Engineer: How does a binder grip long helices whose greasy side chains lie in narrow strips among charged and polar ones? That is the problem posed by prefoldin subunit beta from Bacillota.

The target sequence is: MLEEKDLQAIAQLMEKQKQEIMSETKGLLSQQKQEILDETTQRMKVLLDTEVTPKFNLLAENQKIMLDKLAPKSELEELRSEVSVLKLAIRSINQEIAELKKAQ

The starting design, a 91-residue minibinder, is: MSDEEEREEERAEEALARNLEAFLRLLRKVNRRHKHLLKRHPSLENPPLRAPLESIVDTTERLLAIFERLQEMVRRRRRRRRRRRRRRRRR

Predicted structure:
């Protein structure tokens, strides 16, 4: 499906960018440790861990309930696939936030 | 800090900003599709099915708000970088 390919392309781009950034910035954190801990990147990480992840889990559980009881399963399967790509993208975003902390 | 380190940090912030924009675009699309599902199937307002679908829509809108906040935080970080560059260039 074209929408699934778009979602996968976005996730793949995020993963590629994550890998490149991690490789290039590993050394910077050790040199700038006193001013590196940017409060905004820490707040971003906390938001992802404590609010975003549980909400995506709840969303996935409710999609499963709909799939178990709802006749138009193909539409829900597409939505479930899109949510899965978003969950993968969250991991990429979390890594990019960590890269920013290391760059600071 | 070297100029290459500054440029690398700026690249990382731009990459994060682009990824957040792509994420928000997709999340908005997912939200519209869930709302469309609710409108398209009025029989889903049967109590056993209506509650989980309403929860999905509410949760998605809360996620949109969180990611819009994240996008704003990245923009503020970029402004602070520009202020640090101005202070450094002053002398």
């Amino acid at each position: 499906m074209l929408e699934e390919k778009d979602l996968q392309a976005i996730a793949q781009l995020m993963e590629k960018q994550k890998q490149e950034i991690m490789s290039e910035t590993k050394g910077l954190l050790s040199q700038q440790k006193q001013e590196i801990l940017d409060e905004t990147t820490q707040r971003m990480k906390v938001l992802l861990d404590t609010e975003v992840t549980p909400k995506f889990n709840l969303l996935a559980e409710n999609q499963k309930i709909m799939l178990d009881k709802l006749a138009p399963k193909s539409e829900l399967e597409e939505l479930r696939s899109e949510v899965s790509v978003l969950k993968l993208a969250i991991r990429s975003i979390n890594q990019e936030i960590a890269e920013l902390k290391k760059a600071q | 800090m070297s100029d290459e380190e500054e440029r690398e940090e700026e690249r990382a912030e731009e990459a994060l900003a682009r990824n957040l924009e792509a994420f928000l675009r997709l999340l908005r699309k997912v939200n519209r599709r869930h709302k469309h599902l609710l409108k398209r199937h009025p029989s889903l307002e049967n109590p056993p099915l209506r509650a989980p679908l309403e929860s999905i829509v509410d949760t998605t809108e809360r996620l949109l708000a969180i990611f819009e906040r994240l996008q704003e935080m990245v923009r503020r970080r970029r402004r602070r970088r520009r202020r640090r560059r101005r202070r450094r260039r002053r002398r």

Analyst: It has to cover the strips while suiting their polar edges, and this design lays two helices along them. All the structures and binding effects here are computed predictions, not laboratory measurements. Each mutant is compared with the parent sequence, meaning the best binder so far.

Engineer: Is the mutant with L49Q and F67T an improvement or a regression?

Analyst: Neither; it is predicted to perform on par. Binder position 49 gives up target Lys69 and only grazes Leu70, while position 67 loses its packing against target Leu48, Val52 and Ile90. The contacts don't explain why removing that ring costs so little. Neither swap is kept.

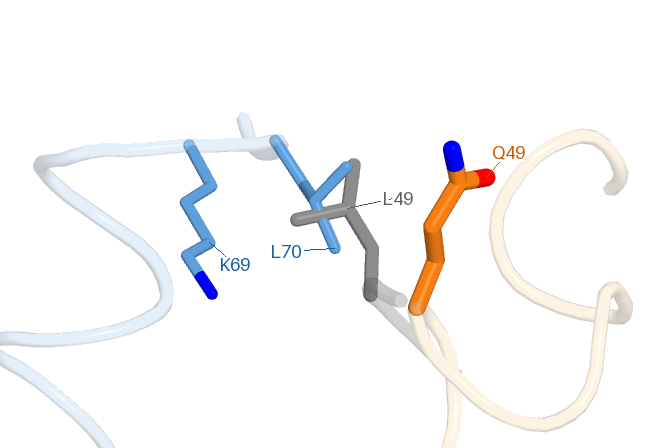
L49Q near target Lys69 and Leu70, with the old side chain gray, the new one orange and target residues blue. Throughout, dashed lines are the polar contacts of just the one model drawn; the text follows the consensus of the predictions, so the two can differ.

Engineer: Suppose someone swaps in A22V and L63Q. Is that an upgrade?

Analyst: No, more of a wash in the prediction. Binder position 22 has no stable contact either way. The binder's Gln63 still lies against target Val52, Lys55 and Phe56 and adds a hydrogen bond to the Glu51 backbone, so glutamine may be long enough to stand in for leucine. The parent sequence stays.

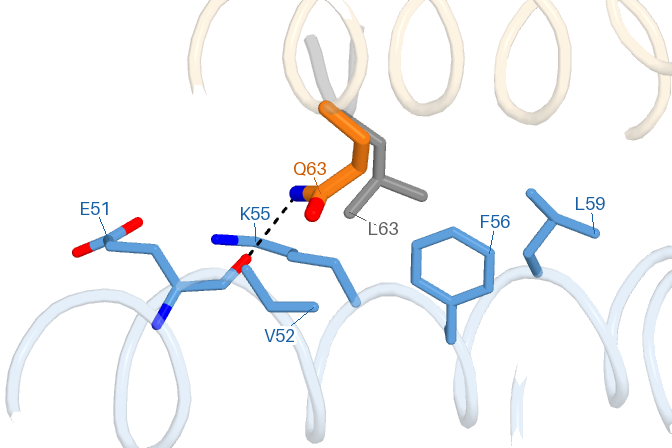
L63Q among target Glu51, Val52, Lys55 and Phe56.

Engineer: Do E8H and L26F help or hurt?

Analyst: Neither, as modelled, so both are left behind. Binder position 8 remains off the interface. At 26, phenylalanine keeps leucine's contact with target Leu86 and also reaches Glu82, suggesting room for a larger hydrophobic group.

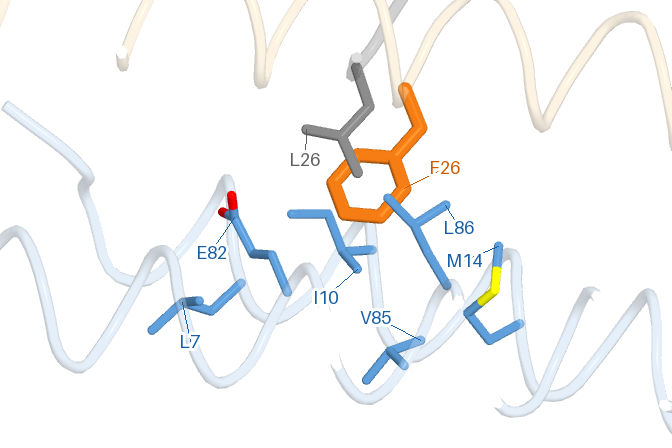
L26F with target Glu82, Val85 and Leu86.

Engineer: Claim: the mutant with N19P and L37F binds about as well as the parent sequence. True or false?

Analyst: True, by prediction. The binder's Pro19 loses asparagine's hydrogen bond to target Glu96, while its Phe37 extends the packing from target Leu76 to Pro72 and Glu75. These effects may cancel, or both may be small. Neither swap carries forward.

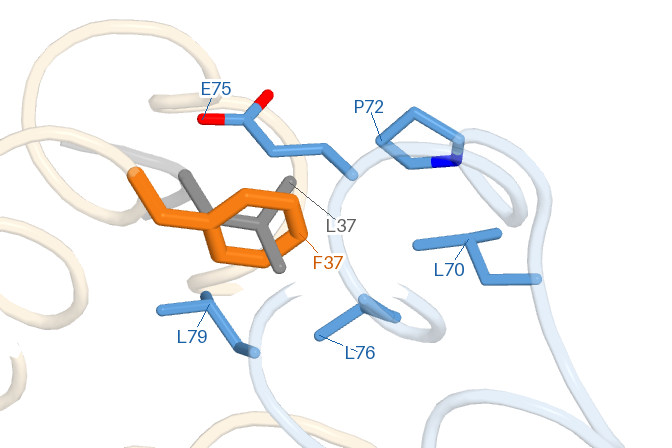
L37F beside target Pro72, Glu75 and Leu76.

Engineer: What's H34Y likely to do to binding?

Analyst: Likely enhance it, the prediction says, and this becomes the parent sequence. Like histidine, tyrosine hydrogen-bonds to target Gln63 and rests against Leu79. The partners don't change, so my inference is that the larger ring fits this partly polar, partly greasy spot better. Elsewhere, binder Leu16 gains target Ile93 and Glu96, and binder Asn19 bonds to target Ser92.

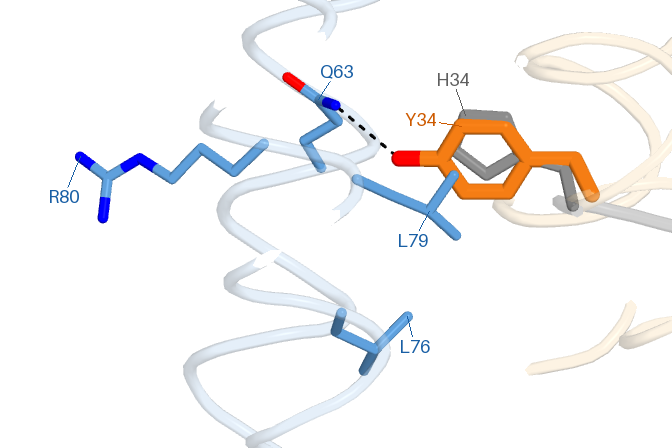
H34Y with target Gln63, Leu76, Leu79 and Arg80.

Engineer: Is L26I with Y34H an improvement or a regression?

Analyst: A large predicted regression, so it is dropped. Binder His34 keeps the same partners but undoes the favorable swap. Binder position 26 leaves target Glu82, Val85 and Leu86 for Gln17 and Glu20, suggesting a rearranged complex, and binder Leu16 and Leu20 both lose target Ile93. Isoleucine's own share is unclear.

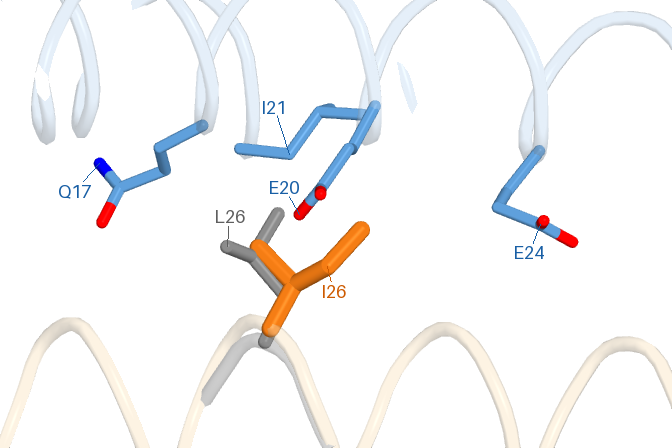
L26I near target Gln17 and Glu20, with the old binder laid onto the new pose.

Engineer: Suppose F23V, P52A and R77I go in together. An upgrade?

Analyst: No, a steep predicted downgrade, and the mutant cannot be placed reliably on the target. In the parent sequence, which stays, Phe23 nestles among target Phe56, Leu86, Ala89, Ile90 and Ile93. Binder Pro52 meets target Asn62, Ile65 and Met66, and binder Arg77 meets target Leu100. Valine plausibly leaves a hydrophobic hollow unfilled, but any of the swaps could contribute.

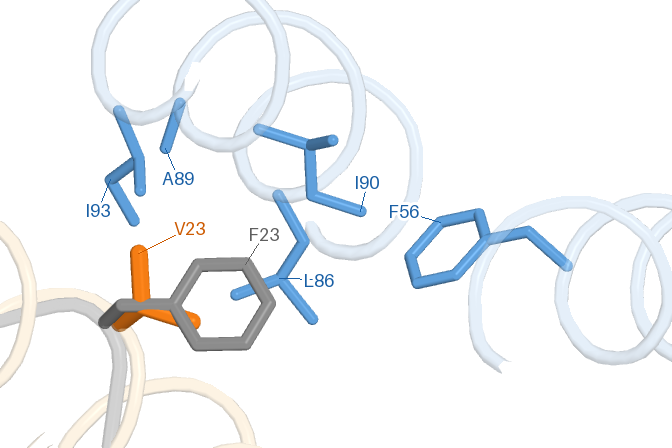
F23V laid onto the earlier design's pose, among target Phe56, Leu86, Ala89, Ile90 and Ile93.

Engineer: Do N19H and L26H help or hurt?

Analyst: They hurt predicted binding and are discarded. Binder His19 holds the hydrogen bond to target Glu96 but loses the one to Ser92. Binder His26 retains target Leu86 while losing Glu82 and Val85. A polar ring may cover that patch less well than leucine or phenylalanine, though the swaps aren't separated.

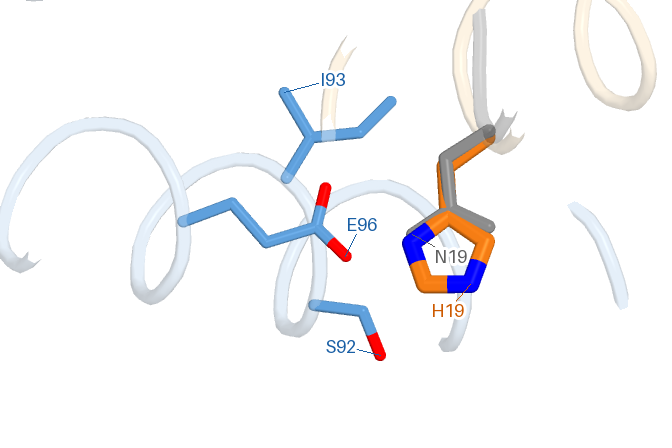
N19H beside target Ser92, Ile93 and Glu96.

Engineer: Claim: P52A alone leaves binding about equal. True or false?

Analyst: False; the mutant is predicted to bind worse, so proline stays. Alanine still touches target Asn62 and Ile65 but misses Met66, which binder Leu49 now contacts. Proline's ring probably supplies packing that a methyl group cannot. This drop is smaller than when F23V and R77I come along, so those likely add damage.

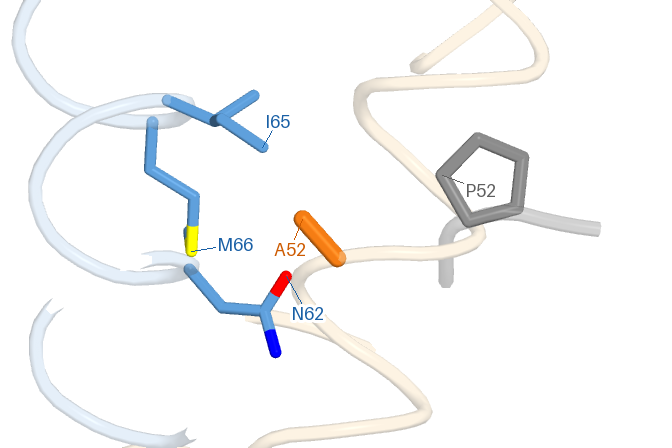
P52A against target Asn62, Ile65 and Met66.

Engineer: What are N19Q, R33K and I56N likely to do?

Analyst: Enhance binding, according to the prediction, and all three join the parent sequence. Binder Gln19 bonds to target Ser92 and the Ile93 backbone, giving up Glu96. Binder Lys33 preserves arginine's salt bridges to target Glu78 and Glu82. Binder Asn56 loses isoleucine's contact with target Gln63 but keeps Leu59 and Asn62, adding hydrogen bonds to Asn62 and the Leu59 backbone. An amide seems suited to that polar edge, although no single swap can take the credit.

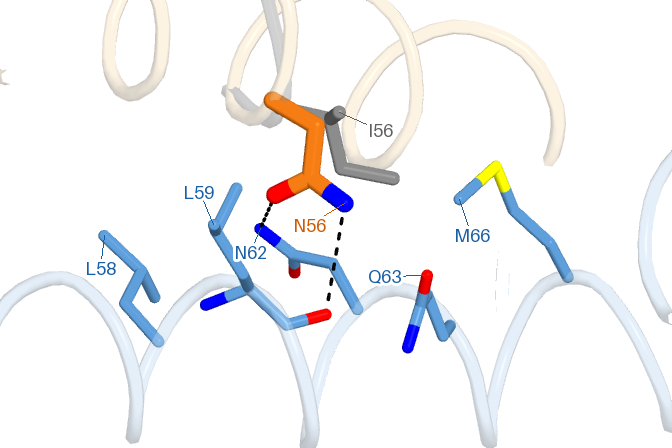
I56N among target Leu59, Asn62 and Gln63.

Engineer: Is the mutant with H41Y and S55Q an improvement or a regression?

Analyst: A regression, as computed, and it is set aside. In the binder's loop, Tyr41 stays against target Pro72 but lacks histidine's hydrogen bond to Glu75. Binder Gln55 keeps serine's bond to target Asn62 and adds Leu58, yet binder Pro52 loses target Ile65. Either the missing bond or disturbed packing could be responsible.

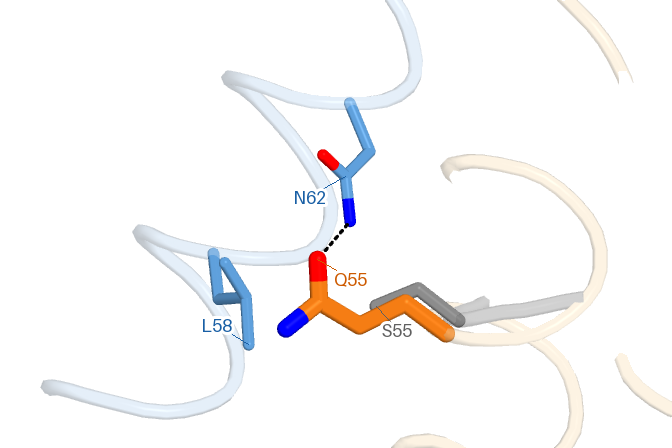
S55Q beside target Leu58 and Asn62.

Engineer: Suppose someone swaps in M73I. Would that be an upgrade?

Analyst: No, the predicted result is a wash, and methionine stays. Both side chains lie against target Thr40, Arg43 and Met44, so either hydrophobic shape seems adequate.

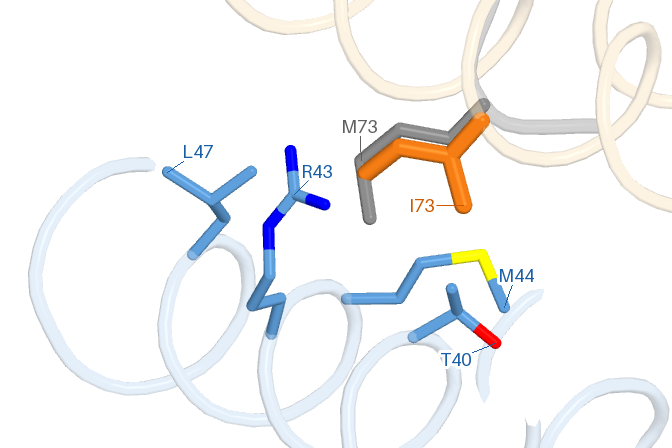
M73I with target Thr40, Arg43 and Met44.

Engineer: Do E9L and N46D help or hurt?

Analyst: Neither, in the prediction. Binder Leu9 widens glutamate's contact with target Ala103 to include Leu100 and Gln104, while loop position 46 has no lasting partner before or after. Binder Ala12 and Leu16 lose target Glu99 and Ile93 respectively, perhaps offsetting the gain. The parent sequence is unchanged.

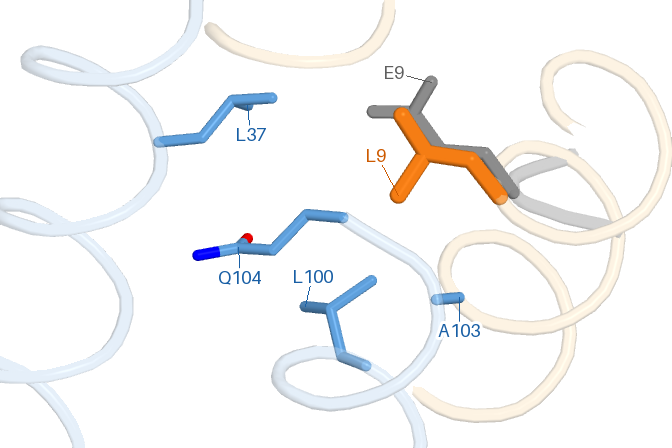
E9L near target Leu100, Ala103 and Gln104.

Engineer: Claim: the mutant with A12M, H41Y and L70I matches the parent sequence. True or false?

Analyst: False; its modelled binding is worse, and none of it is kept. Binder Met12 touches target Glu99 and Leu100 just as alanine does. Binder Tyr41 again lacks the bond to target Glu75, and here loses Pro72 too. Binder Ile70 keeps target Met44 but lets go of Leu47. H41Y is a recurring suspect, though it has company both times.

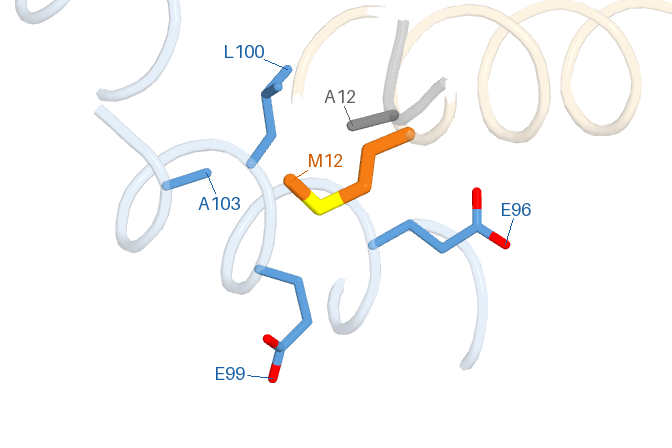
A12M beside target Glu96, Glu99, Leu100 and Ala103.

Engineer: What are V30F and P52R likely to do?

Analyst: They are expected to diminish binding sharply, so the parent sequence stands. Binder position 30 shifts from target Leu79 to Leu86. Binder Arg52 hydrogen-bonds to target Asn62 but, like alanine, misses Met66. The salt bridge from binder Lys33 to target Glu78 also disappears. Two bulkier side chains may be pushing the helices out of their close fit.

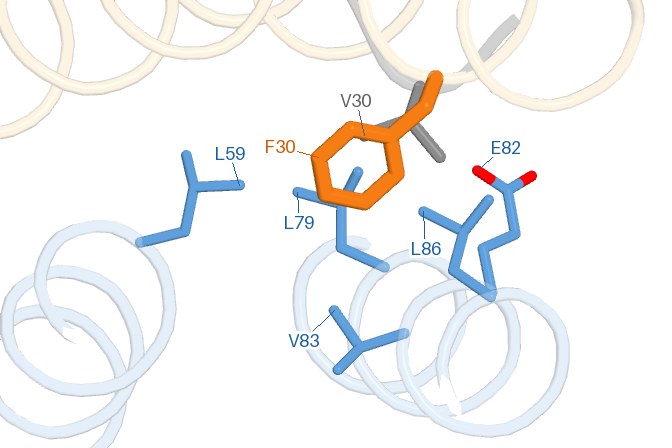
V30F among target Leu79, Glu82, Val83 and Leu86.

Engineer: Are E13L, K33S and Y34R together an improvement or a regression?

Analyst: A large regression in predicted binding, and all are dropped. Binder Ser33, short and uncharged, forfeits the salt bridges to target Glu78 and Glu82. Binder Arg34 loses the bond to target Gln63 and only brushes Leu59 and Leu79. Binder Leu13 hardly reaches target Leu100, where glutamate packs. Losing neighboring charge and ring contacts together is a plausible cause.

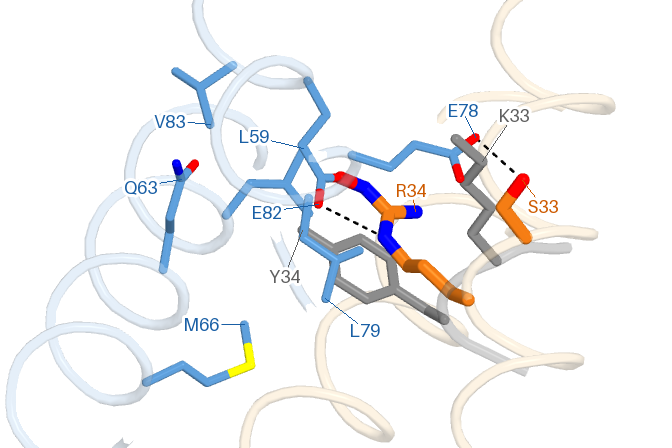
Y34R and K33S with target Gln63, Glu78, Leu79 and Glu82.

Engineer: Suppose Q19D goes in alone. An upgrade?

Analyst: No, more of a wash as modelled, so glutamine remains. Aspartate gives up the hydrogen bonds to target Ser92 and Ile93 and sits against the similarly charged Glu96. That sounds costly, so the even result suggests those bonds contribute little, or that a new bond from binder Arg77 to target Thr41 compensates.

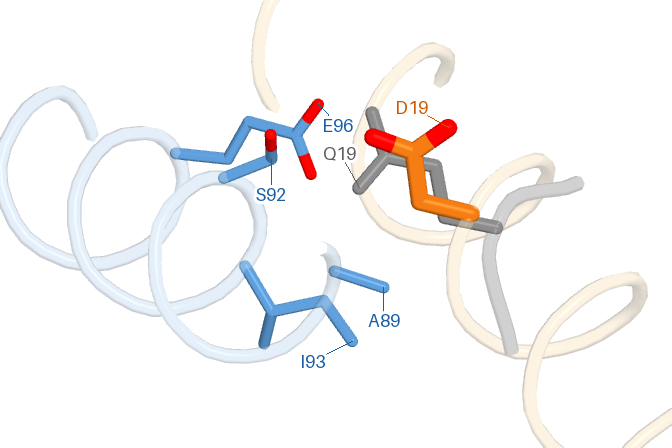
Q19D near target Ser92, Ile93 and Glu96.

Engineer: Do P48E and L49A help or hurt?

Analyst: They help predicted binding, and both are kept. Binder Pro48 has no steady partner, whereas glutamate there forms a salt bridge with target Lys69. Binder Ala49 gives up leucine's packing on that lysine but still touches target Leu70. Pairing the lysine's charge may be worth more than covering its stem, though the swaps' separate effects are unknown.

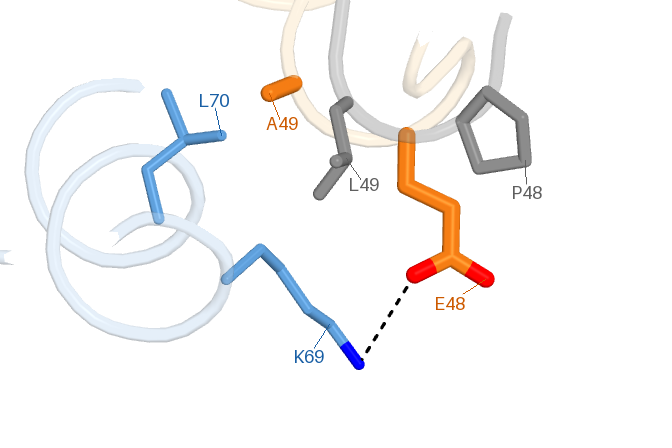
L49A and P48E beside target Lys69 and Leu70.

Engineer: Which design comes out best overall?

Analyst: That last mutant, carrying N19Q, R33K, H34Y, P48E, L49A and I56N. It is predicted to bind far better than the start, with a confidently modelled interface.

Its sequence is: MSDEEEREEERAEEALARQLEAFLRLLRKVNRKYKHLLKRHPSLENPEARAPLESNVDTTERLLAIFERLQEMVRRRRRRRRRRRRRRRRR

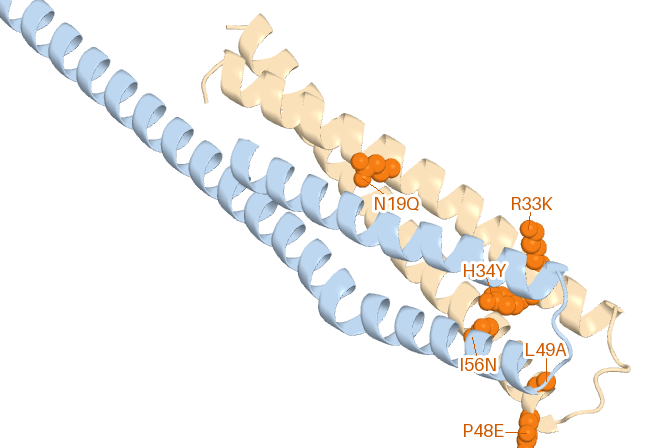
The final complex, with the target pale blue, the binder pale orange and side chains that differ from the start as orange spheres.

Engineer: So what does this target want from a binder?

Analyst: The predictions favor a hydrophobic center with matched polar edges. On the binder's first helix, that means Phe23 in the cluster around target Phe56, Leu86 and Ile90, leucine or phenylalanine at 26, and a compact Val30. The clearest single gain is tyrosine at 34, facing target Gln63 and Leu79. Next to it, a positive side chain at 33 pairs with target Glu78 and Glu82.

In the binder's loop and second helix, they favor His41 bonding to target Glu75, an acidic 48 with a small 49 near target Lys69, Pro52 against target Met66, and Asn56 beside target Asn62. Of these preferences, only binder Tyr34 and Pro52 rest on single swaps; the others are inferred from combinations.

They argue against replacing binder Pro52 and, less certainly, against shrinking 23, putting isoleucine or histidine at 26, enlarging 30, placing tyrosine at 41, or stripping the charge and ring from 33 and 34. Binder positions 19, 63, 67 and 73 tolerate some change, and extra hydrophobic contact at 9 or 37 brings no evident predicted gain.